Target, ribosomal protein bS20 from Synechococcus: MANNKSSKKRVEIGERNRLQNKAYKSALRTLMKRCFTACSAYIEAPGDEAKTTLTTSLNAAFSKIDKAVKRGVMHRNAGAHQKSRLSIAVKRAIEPSVS

Starting antibody Fv: VH: EVQLQESGPSLVKPSQTLSLTCSVTGDSVYYGLWSWIRKFPGNKLEYMGYIMMMDKISYHPSLKSRISITRDTSKNQYYLQLNSVTTEDTATYYCASTLTEVWGAGTTVTVSS VL: DIVLTQSPATLSVTPGDSVSLSCRASQSVSNYLHWYQQKSHESPRLLIKYASTLVSGIPSRFSGSGSGTDFTLSINSVETEDFGMYFCQQNRNSLRTFGGGTKLEIK

Modelled complex:
């Protein structure tokens, strides 16, 4: 029978992990939206400042995805999928497709 | 390879709504910017407007009260709706990709009684 | 609005001539200016992007130059398939615009 102190510790750790994971997912959602918004802003009005905002937001979202995967909040394959979405959006904004 | 194709009526009566579809293959309409452009008799081009990610839109000011551009990512299509047309809306209508580097074949629409 | 003024409106030449087509912007567009060719009964075709970058598959006799407000499309030794309309287009801001066009026709 697990002692009462050990059982209480596990409950506290579980709740802390749940709140941290929720915060991580919310922050990632915000960073991804910021990156997509920066892509749209660049397409509408190209320029060095808009490009810097776009690349900065991409890097922030990539960093957050990497940390989420490292901490186990996100599976490696899901992280790669989200990075692919961001990369496609940035490529379409900066170097649109030609045929 | 990216391909765009316009479809819709070739004849529309004055005061009606012109509705066109652009079908896209080889790229997703979710990303980037997708535009409608028209060429009037006399070889003048007008950039009508576009739709981009997060449903952000921009319309030519002269058309803003009458134009709507929407998309359906599940069908990989985007649409032009132009209300209250007049004979001055007679033109060849093109859909085009982000930098207008890939164009559809164009569809000629005549507005006549 | 950024107004693009193309000149001349019509240019009559003999195959083999070299020509230059002008596009002038009412305010700076940096290098966000593109050149298109449209032959009769065809869709426009992108020739030059970002003022001077030749698009893959376009013949090397086409070239572009300029920045800011003054831009030139050059055709070295015009060929019979080059006759048609030429347009410039800018994407410096969200209200994108075309020039009025230059018609290149056989003399």
């Amino acid at each position: 029978m697990a002692n009462n102190k050990s059982s209480k510790k596990r409950v506290e750790i579980g709740e802390r992990n749940r709140l941290q994971n929720k915060a991580y997912k919310s922050a990632l959602r915000t960073l991804m939206k910021r990156c997509f918004t920066a892509c749209s802003a660049y397409i509408e009005a190209p320029g060095d400042e808009a490009k810097t905002t776009l690349t900065t937001s991409l890097n922030a979202a990539f960093s957050k995805i990497d940390k989420a995967v490292k901490r186990g909040v996100m599976h490696r394959n899901a992280g790669a999928h989200q990075k692919s979405r961001l990369s496609i959006a940035v490529k379409r904004a900066i170097e649109p497709s030609v045929s | 390879e990216v391909q765009l194709q316009e479809s819709g009526p070739s004849l529309v009566k004055p005061s009606q709504t012109l509705s066109l579809t652009c079908s896209v293959t080889g790229d997703s309409v979710y990303y980037g910017l997708w535009s409608w452009i028209r060429k009037f008799p006399g070889n003048k081009l007008e950039y009508m407007g576009y739709i981009m990610m997060m449903d952000k839109i921009s319309y030519h000011p002269s058309l803003k009260s009458r134009i709507s551009i929407t998309r359906d990512t599940s069908k990989n299509q985007y649409y032009l709706q132009l209300n209250s047309v007049t004979t001055e809306d007679t033109a060849t209508y093109y859909c085009a990709s982000t930098l207008t580097e890939v164009w559809g074949a164009g569809t000629t629409v005549t507005v006549s009684s | 609005d950024i107004v693009l003024t193309q000149s001349p409106a019509t240019l009559s030449v003999t195959p083999g001539d070299s020509v230059s087509l002008s596009c002038r912007a009412s305010q700076s567009v940096s290098n966000y200016l593109h050149w298109y060719q449209q032959k009769s009964h065809e869709s426009p075709r992108l020739l030059i992007k970002y003022a001077s970058t030749l698009v893959s598959g376009i013949p090397s006799r086409f070239s572009g130059s300029g920045s800011g407000t003054d831009f030139t499309l050059s055709i070295n030794s015009v060929e019979t398939e080059d006759f048609g309309m030429y347009f410039c287009q800018q994407n410096r801001n969200s209200l994108r615009t075309f020039g009025g066009g230059t018609k290149l026709e056989i003399k």

The site spans two helical stretches of the target, Lys33 to Glu44 and Arg85 to Ile94, plus the loop at Ala45 to Gly47 and the tail from Pro96 to Ser99. Antibody residues are marked VH or VL and numbered sequentially along each chain; unmarked residues are the target's. All structures and outcomes here are computed, and none comes from an experiment.

## Trial 1: VL 94

VL Ser94 rests against Glu44, and their backbones share a hydrogen bond. What does VL Ser94 to Lys do?

Predicted affinity rises, and this variant becomes the running best. The contacts stay the same, so they do not explain the gain, though a positive charge near the acidic Glu44 may help.

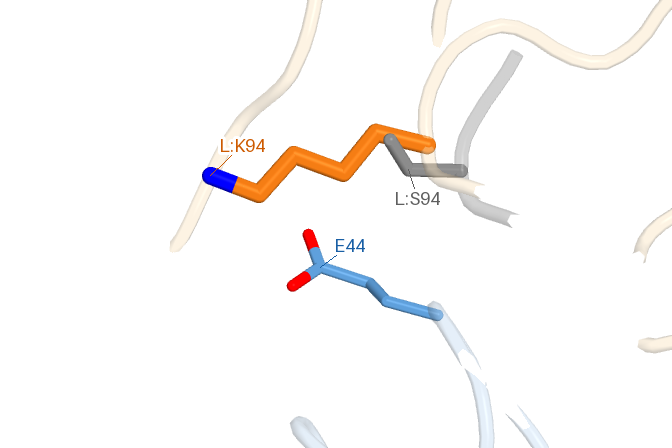
VL Ser94 to Lys beside Glu44, with the old side chain gray, the new one orange and target residues blue. The close-ups each come from a single predicted structure, whose polar contacts are dashed; the description keeps to bonds found in a majority of the models.

## Trial 2: VH 33

VH Leu33 lies against Ile43. How does VH Leu33 to Phe fare?

Predicted affinity falls sharply, and no reliable complex emerges. The rigid ring is probably too bulky for the space beside Ile43.

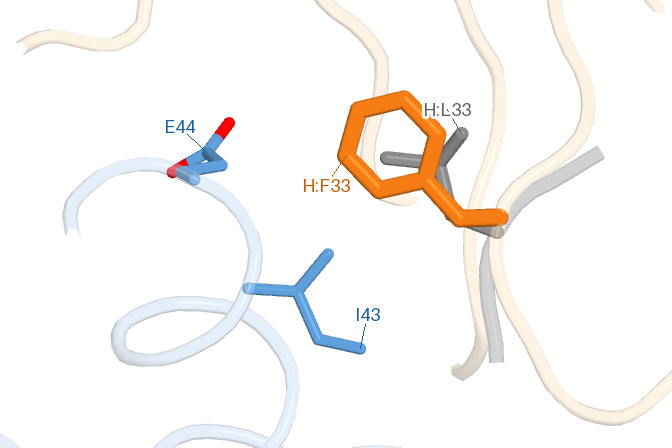
VH Leu33 to Phe, with Ile43 and Glu44.

## Trial 3: VH 52

VH Met52 covers Ser40, Ile43 and Glu44. What follows from VH Met52 to Leu?

The prediction hardly moves, and the running best stands. Leucine meets the same residues, although VH Tyr31 loses touch with Arg85. Either medium-sized nonpolar side chain seems to suit this spot.

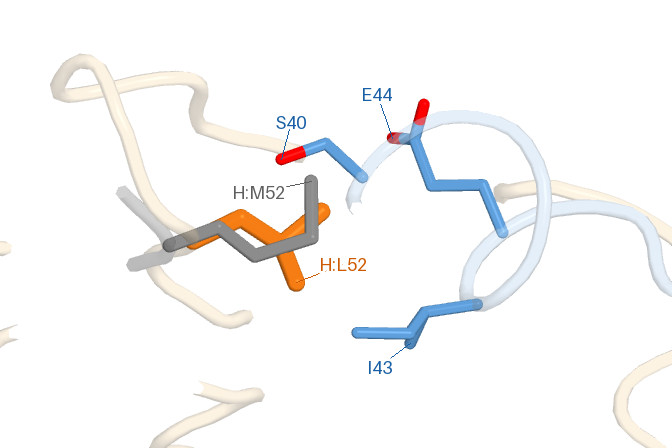
VH Met52 to Leu, with Ser40, Ile43 and Glu44.

## Trial 4: VH 27, VL 32 and VL 92

VH Asp27 forms a salt bridge with the target's Arg92. VL Tyr32 leans on Pro46 and hydrogen-bonds to the Gly47 backbone, while VL Arg92 bonds to the Pro46 backbone. What of VH Asp27 to Arg, VL Tyr32 to Trp and VL Arg92 to Leu together?

The calculation strongly disfavors the set and cannot place it with confidence. Turning a salt bridge into a meeting of like charges is a plausible cause, but no mutation is isolated.

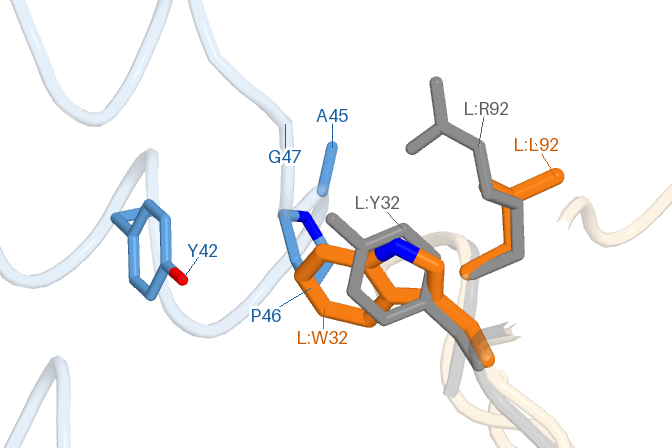
VL Tyr32 to Trp and VL Arg92 to Leu, overlaid on the earlier pose, with Tyr42, Ala45, Pro46 and Gly47.

## Trial 5: VH 101, VL 92 and VL 96

VH Glu101 touches Val98, while VL Arg92 and VL Arg96 hydrogen-bond to the backbones of Pro46 and Ile43, respectively. How do VH Glu101 to Ile, VL Arg92 to Trp and VL Arg96 to Trp compare?

They come out behind in the prediction. VH Ile101 reaches Pro96 as well as Val98, and VL Tyr50 picks up Pro46, but neither tryptophan keeps its predecessor's hydrogen bond. Those losses may outweigh the added packing.

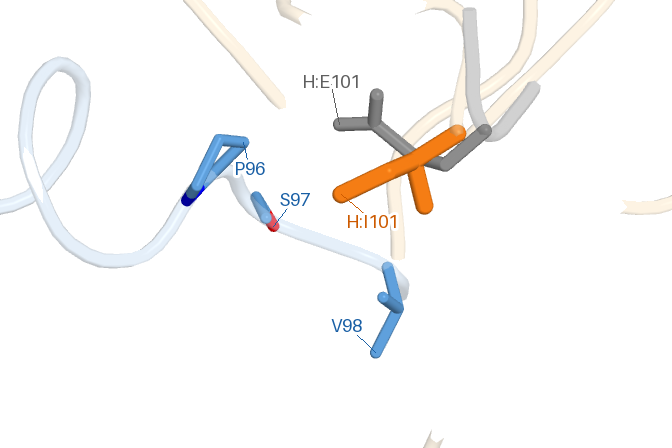
VH Glu101 to Ile, with Pro96, Ser97 and Val98.

## Trial 6: VL 96

VL Arg96 donates a hydrogen bond to the Ile43 backbone. What does VL Arg96 to Asn do alone?

Predicted affinity falls. Asparagine makes no lasting contact, and packing is also lost between VH Asp27 and the target's Arg92, and between VH Thr98 and Ile43. Arginine's reach and charge probably suit the carbonyls exposed at this helix end.

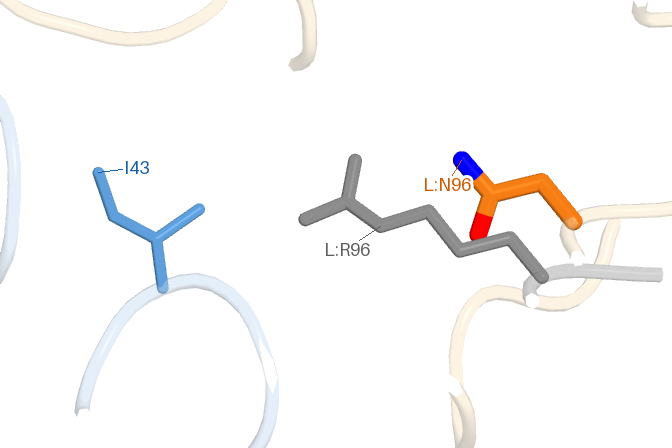
VL Arg96 to Asn, with Ile43.

## Trial 7: VH 98, VH 101 and VL 94

VH Thr98 touches Ile43 and Pro96, VH Glu101 touches Val98, and VL Lys94 sits against Glu44. What happens with VH Thr98 to Ser, VH Glu101 to Ala and VL Lys94 to Asp?

The combination is computed to be highly unfavorable, with no dependable binding arrangement. Aspartate may repel Glu44, and serine lacks threonine's methyl for packing, but their shares cannot be separated.

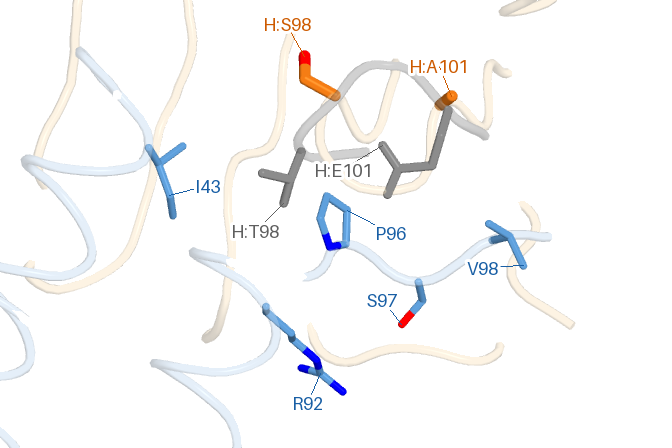
VH Thr98 to Ser and VH Glu101 to Ala, with the target's Ile43, Arg92, Pro96, Ser97 and Val98.

## Trial 8: VH 33, VH 58 and VL 52

VH Leu33 contacts Ile43, VH Ser58 grazes Glu44, and VL Ser52 stays clear of the target. Where do VH Leu33 to Gln, VH Ser58 to His and VL Ser52 to Thr lead?

The calculation favors them, and all three enter the running best. Each position keeps its former contacts, but hydrogen bonds appear from the VH Met53 backbone to Ser40 and from VL Arg96 to the Glu44 backbone. The antibody may sit more snugly on this helix, though no single mutation can be credited.

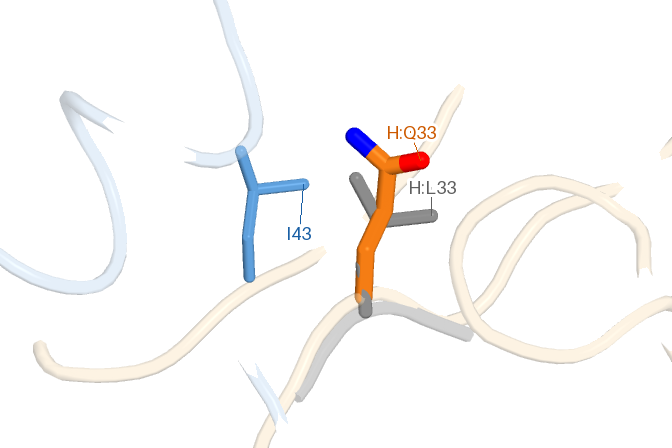
VH Leu33 to Gln, with Ile43.

## Trial 9: VH 53

VH Met53 nestles against Phe36 and Ala89, with its backbone bonded to Ser40. What does VH Met53 to His bring?

Predicted affinity drops steeply. Histidine retains only Phe36, although VH Lys56 gains packing against Glu44. A flexible, nonpolar chain probably spans the two helices better than a polar ring.

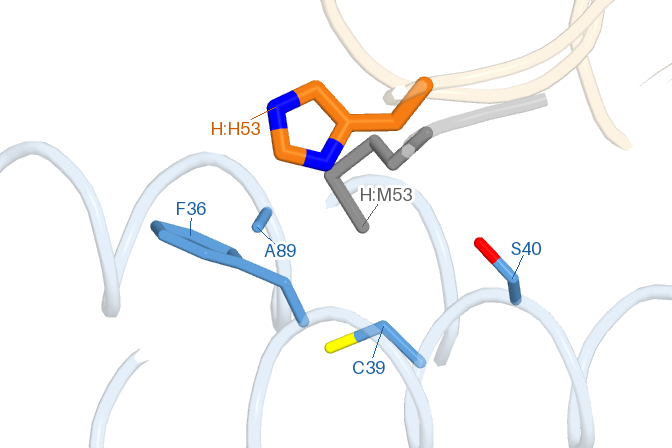
VH Met53 to His, with Phe36, Cys39, Ser40 and Ala89.

## Trial 10: VH 32

VH Gly32 only skims the target's Ile43 and Arg92. What is the effect of VH Gly32 to Met?

It comes out far behind in the prediction. Methionine reaches Ala89 and the target's Arg92, but VH Tyr31 trades Ile88 and Ala89 for Phe36, and VH Asp27 loses some contact. The added bulk appears to displace well-seated neighbors.

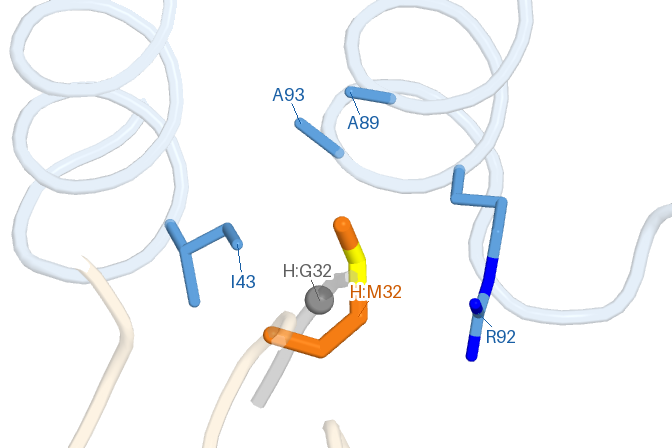
VH Gly32 to Met, with the target's Ile43, Ala89, Arg92 and Ala93.

## Trial 11: VL 32

VL Tyr32 lies on Pro46 and bonds to the Gly47 backbone. How does VL Tyr32 to Leu compare?

Predicted affinity is essentially unchanged, and tyrosine stays. Leucine keeps Pro46 but cannot make the hydrogen bond, suggesting that this bond contributes little.

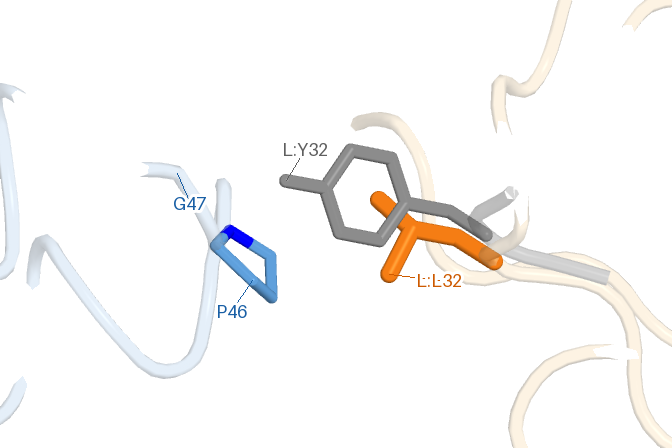
VL Tyr32 to Leu, with Pro46 and Gly47.

## Trial 12: VH 52 and VH 101

VH Met52 covers Ser40, Ile43 and Glu44, while VH Glu101 now only brushes Pro96 to Val98. What about VH Met52 to Leu with VH Glu101 to Ala?

The pair comes out ahead in the prediction and is carried forward. Leucine keeps methionine's contacts, and VH Ala101 and VH Val102 both settle against Val98. At Glu44, VH Lys56 gains packing while VH Tyr50 loses its hold. Leucine alone was neutral in an earlier design, so removing a charge beside the nonpolar Val98 may be what helps, though alanine is never tested alone.

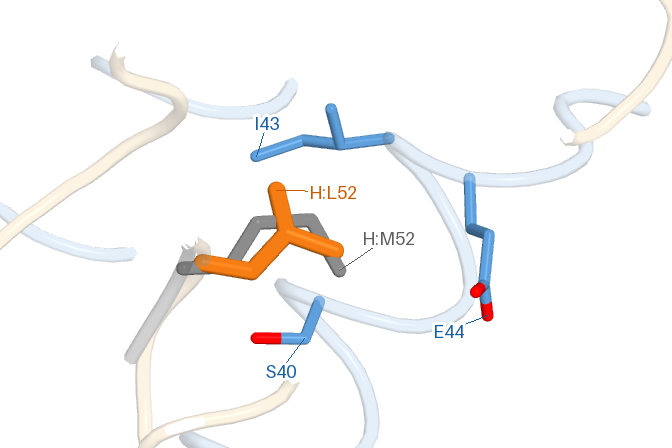
VH Met52 to Leu, with Ser40, Ile43 and Glu44.

## Trial 13: VH 31, VH 102 and VL 92

VH Tyr31 lies along the target's Arg85, Ile88, Ala89 and Arg92. VH Val102 touches Val98 and Ser99, and VL Arg92 now merely grazes Glu44 to Pro46. What do VH Tyr31 to Phe, VH Val102 to Ile and VL Arg92 to Asn do?

The calculation finds little difference, so none is kept. Phenylalanine preserves tyrosine's contacts, isoleucine adds Ser97, and asparagine just reaches Ala45. At VH 31, the ring seems to matter more than the hydroxyl.

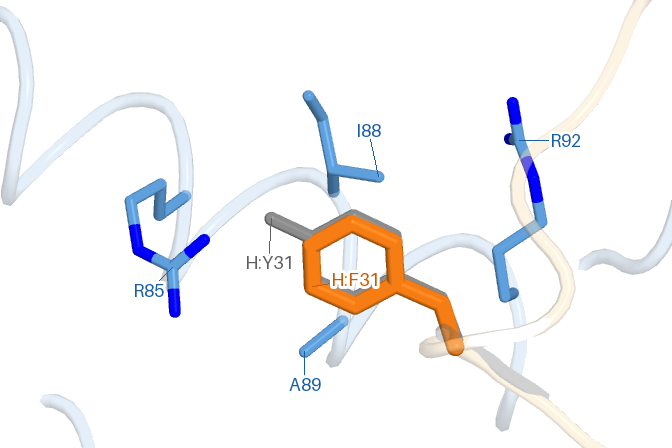
VH Tyr31 to Phe, with the target's Arg85, Ile88, Ala89 and Arg92.

## Trial 14: VH 31, VH 32 and VL 55

VH Tyr31 lines the Arg85 helix, VH Gly32 skims the target's Ile43 and Arg92, and VL Val55 touches Val98. How do VH Tyr31 to Gln, VH Gly32 to His and VL Val55 to Tyr fare?

They are heavily disfavored by the calculation. Histidine meets the target's Arg92, but glutamine hardly engages the helix, VL Tyr55 leaves Val98, and VH Tyr30 loses its hydrogen bond to Arg85. Losing the ring while crowding its neighbor plausibly unseats this loop.

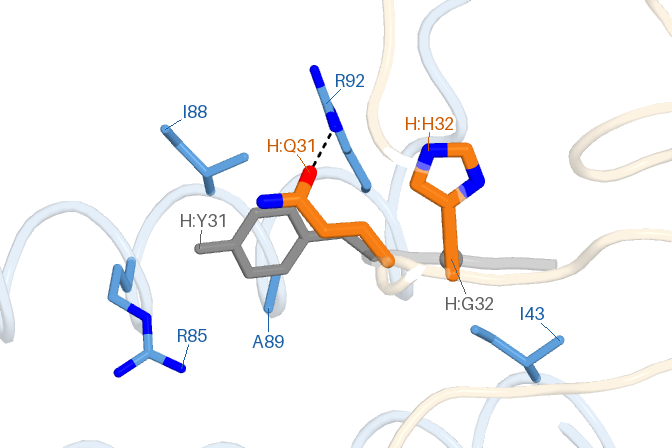
VH Tyr31 to Gln and VH Gly32 to His, with the target's Ile43, Arg85, Ile88, Ala89 and Arg92.

## Trial 15: VH 52

VH Leu52 rests on Ser40, Ile43 and Glu44. What comes of VH Leu52 to Pro?

Predicted affinity plunges, and the modelled complex is unreliable. Proline restricts the backbone and may distort the loop carrying VH Met53 and VH Met54.

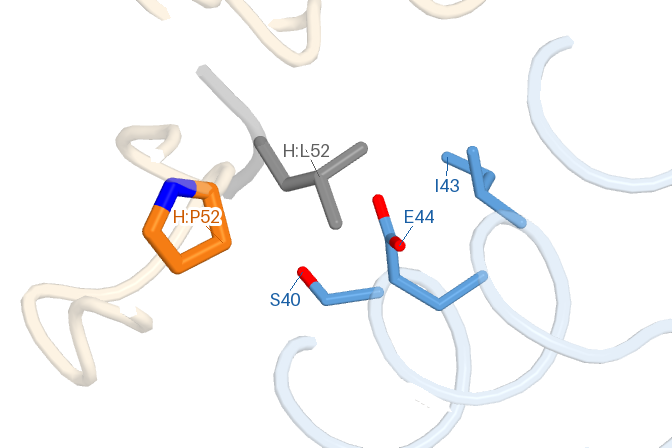
VH Leu52 to Pro, with Ser40, Ile43 and Glu44.

## Trial 16: VH 31, VH 52 and VL 92

VH Tyr31 lines the Arg85 helix, VH Leu52 covers Ser40, Ile43 and Glu44, and VL Arg92 brushes Glu44 to Pro46. What if VH Tyr31 to Trp, VH Leu52 to Pro and VL Arg92 to Tyr are combined?

The result is computed to be very unfavorable, with no trustworthy pose. Proline does this by itself, so little is learned about the other two mutations.

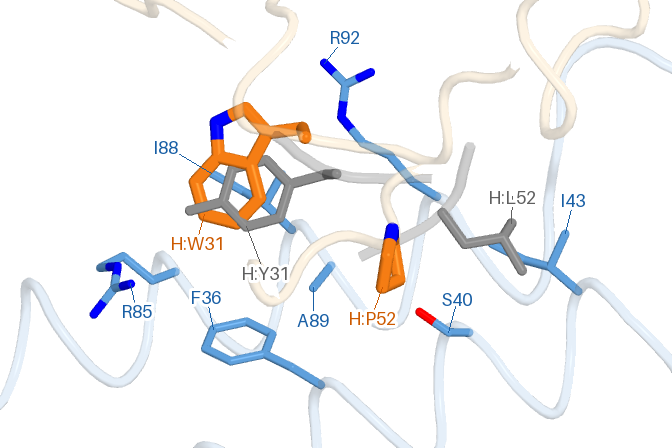
VH Tyr31 to Trp and VH Leu52 to Pro, with the target's Phe36, Ser40, Ile43, Arg85, Ile88, Ala89 and Arg92.

## Trial 17: VH 50 and VH 102

VH Tyr50 lightly touches Glu44, and VH Val102 meets Val98 and Ser99. What do VH Tyr50 to Lys and VH Val102 to Tyr yield?

This pair lands far behind in the prediction. Lysine only grazes Ile43 and Glu44. VH Tyr102 touches Ser97 and Val98 and bonds to the Ser99 backbone, and VL Lys94 regains a backbone bond with Glu44, while VL Val55 loses Val98. These contacts do not explain so large a drop; VH Tyr50 may support the antibody's own structure.

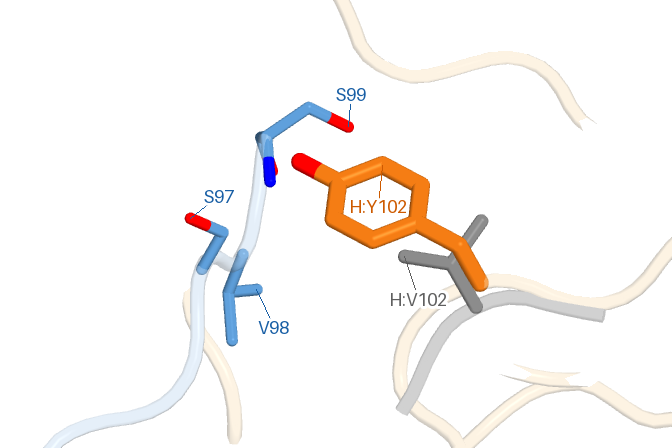
VH Val102 to Tyr, with Ser97, Val98 and Ser99.

## Trial 18: VH 31 and VL 92

VH Tyr31 stretches across the target's Arg85, Ile88, Ala89 and Arg92, while VL Arg92 skirts Glu44 to Pro46. How do VH Tyr31 to Val and VL Arg92 to Tyr turn out?

Predicted affinity falls. Valine misses Arg85 and Ile88, VH Tyr30 loses its bond to Arg85, and VL Tyr92 makes only glancing contact. Valine is probably too short to cover the helix, although its effect is not isolated.

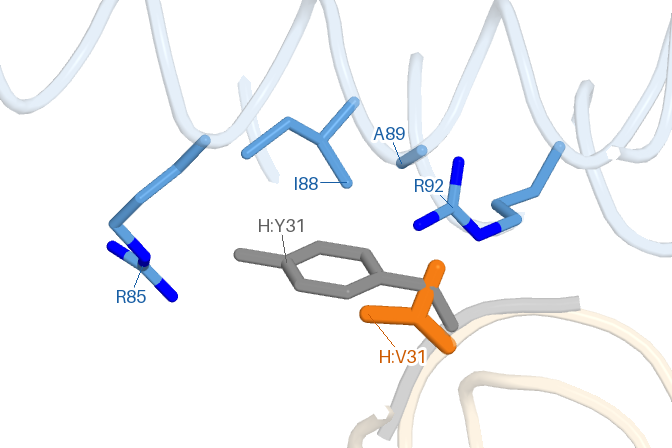
VH Tyr31 to Val, with the target's Arg85, Ile88, Ala89 and Arg92.

## The overall best

The design from trial 12 is the overall best, with a confidently modelled interface and predicted affinity far above the start. It carries VH Gln33, VH Leu52, VH His58, VH Ala101, VL Thr52 and VL Lys94.

Its sequence: VH: EVQLQESGPSLVKPSQTLSLTCSVTGDSVYYGQWSWIRKFPGNKLEYMGYILMMDKIHYHPSLKSRISITRDTSKNQYYLQLNSVTTEDTATYYCASTLTAVWGAGTTVTVSS VL: DIVLTQSPATLSVTPGDSVSLSCRASQSVSNYLHWYQQKSHESPRLLIKYATTLVSGIPSRFSGSGSGTDFTLSINSVETEDFGMYFCQQNRNKLRTFGGGTKLEIK

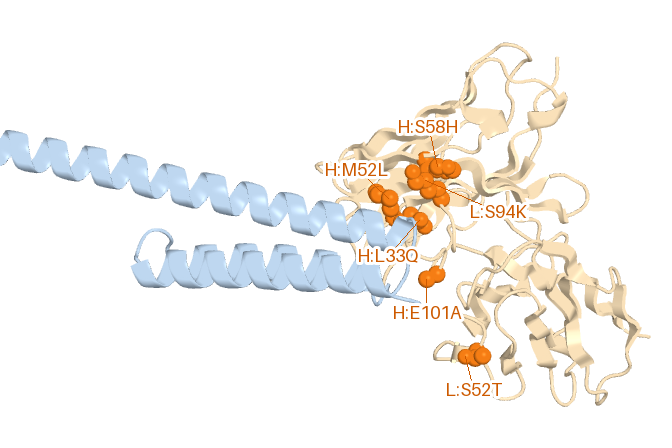
The final complex, with the target pale blue, the antibody pale orange and side chains that differ from the start as orange spheres.

## What this target wants

Along the Arg85 helix, the predictions favor a ring at VH 31, either tyrosine or phenylalanine, with glycine beside it at VH 32. The best design also keeps VH Asp27 paired with the target's Arg92 and VH Tyr30 bonded to Arg85. They favor methionine at VH 53 to bridge Phe36 and Ala89, leucine or methionine at VH 52, and a nonaromatic side chain such as glutamine or leucine at VH 33 against Ile43.

Near Glu44, the calculation prefers VL Arg96 for its backbone hydrogen bonds and lysine at VL 94, alongside the salt bridge from VH Lys56. The tail appears to suit compact nonpolar residues, with VH Ala101, VH Val102 and VL Val55 gathered around Val98. Either tyrosine or leucine serves at VL 32, on Pro46.

The predictions argue against bulk at VH 32, phenylalanine at VH 33, proline at VH 52, histidine at VH 53 and loss of VL Arg96. On weaker evidence from combined mutations, they also discourage reversing the charges at VH 27 and VL 94, removing the ring at VH 31, and pairing lysine at VH 50 with tyrosine at VH 102.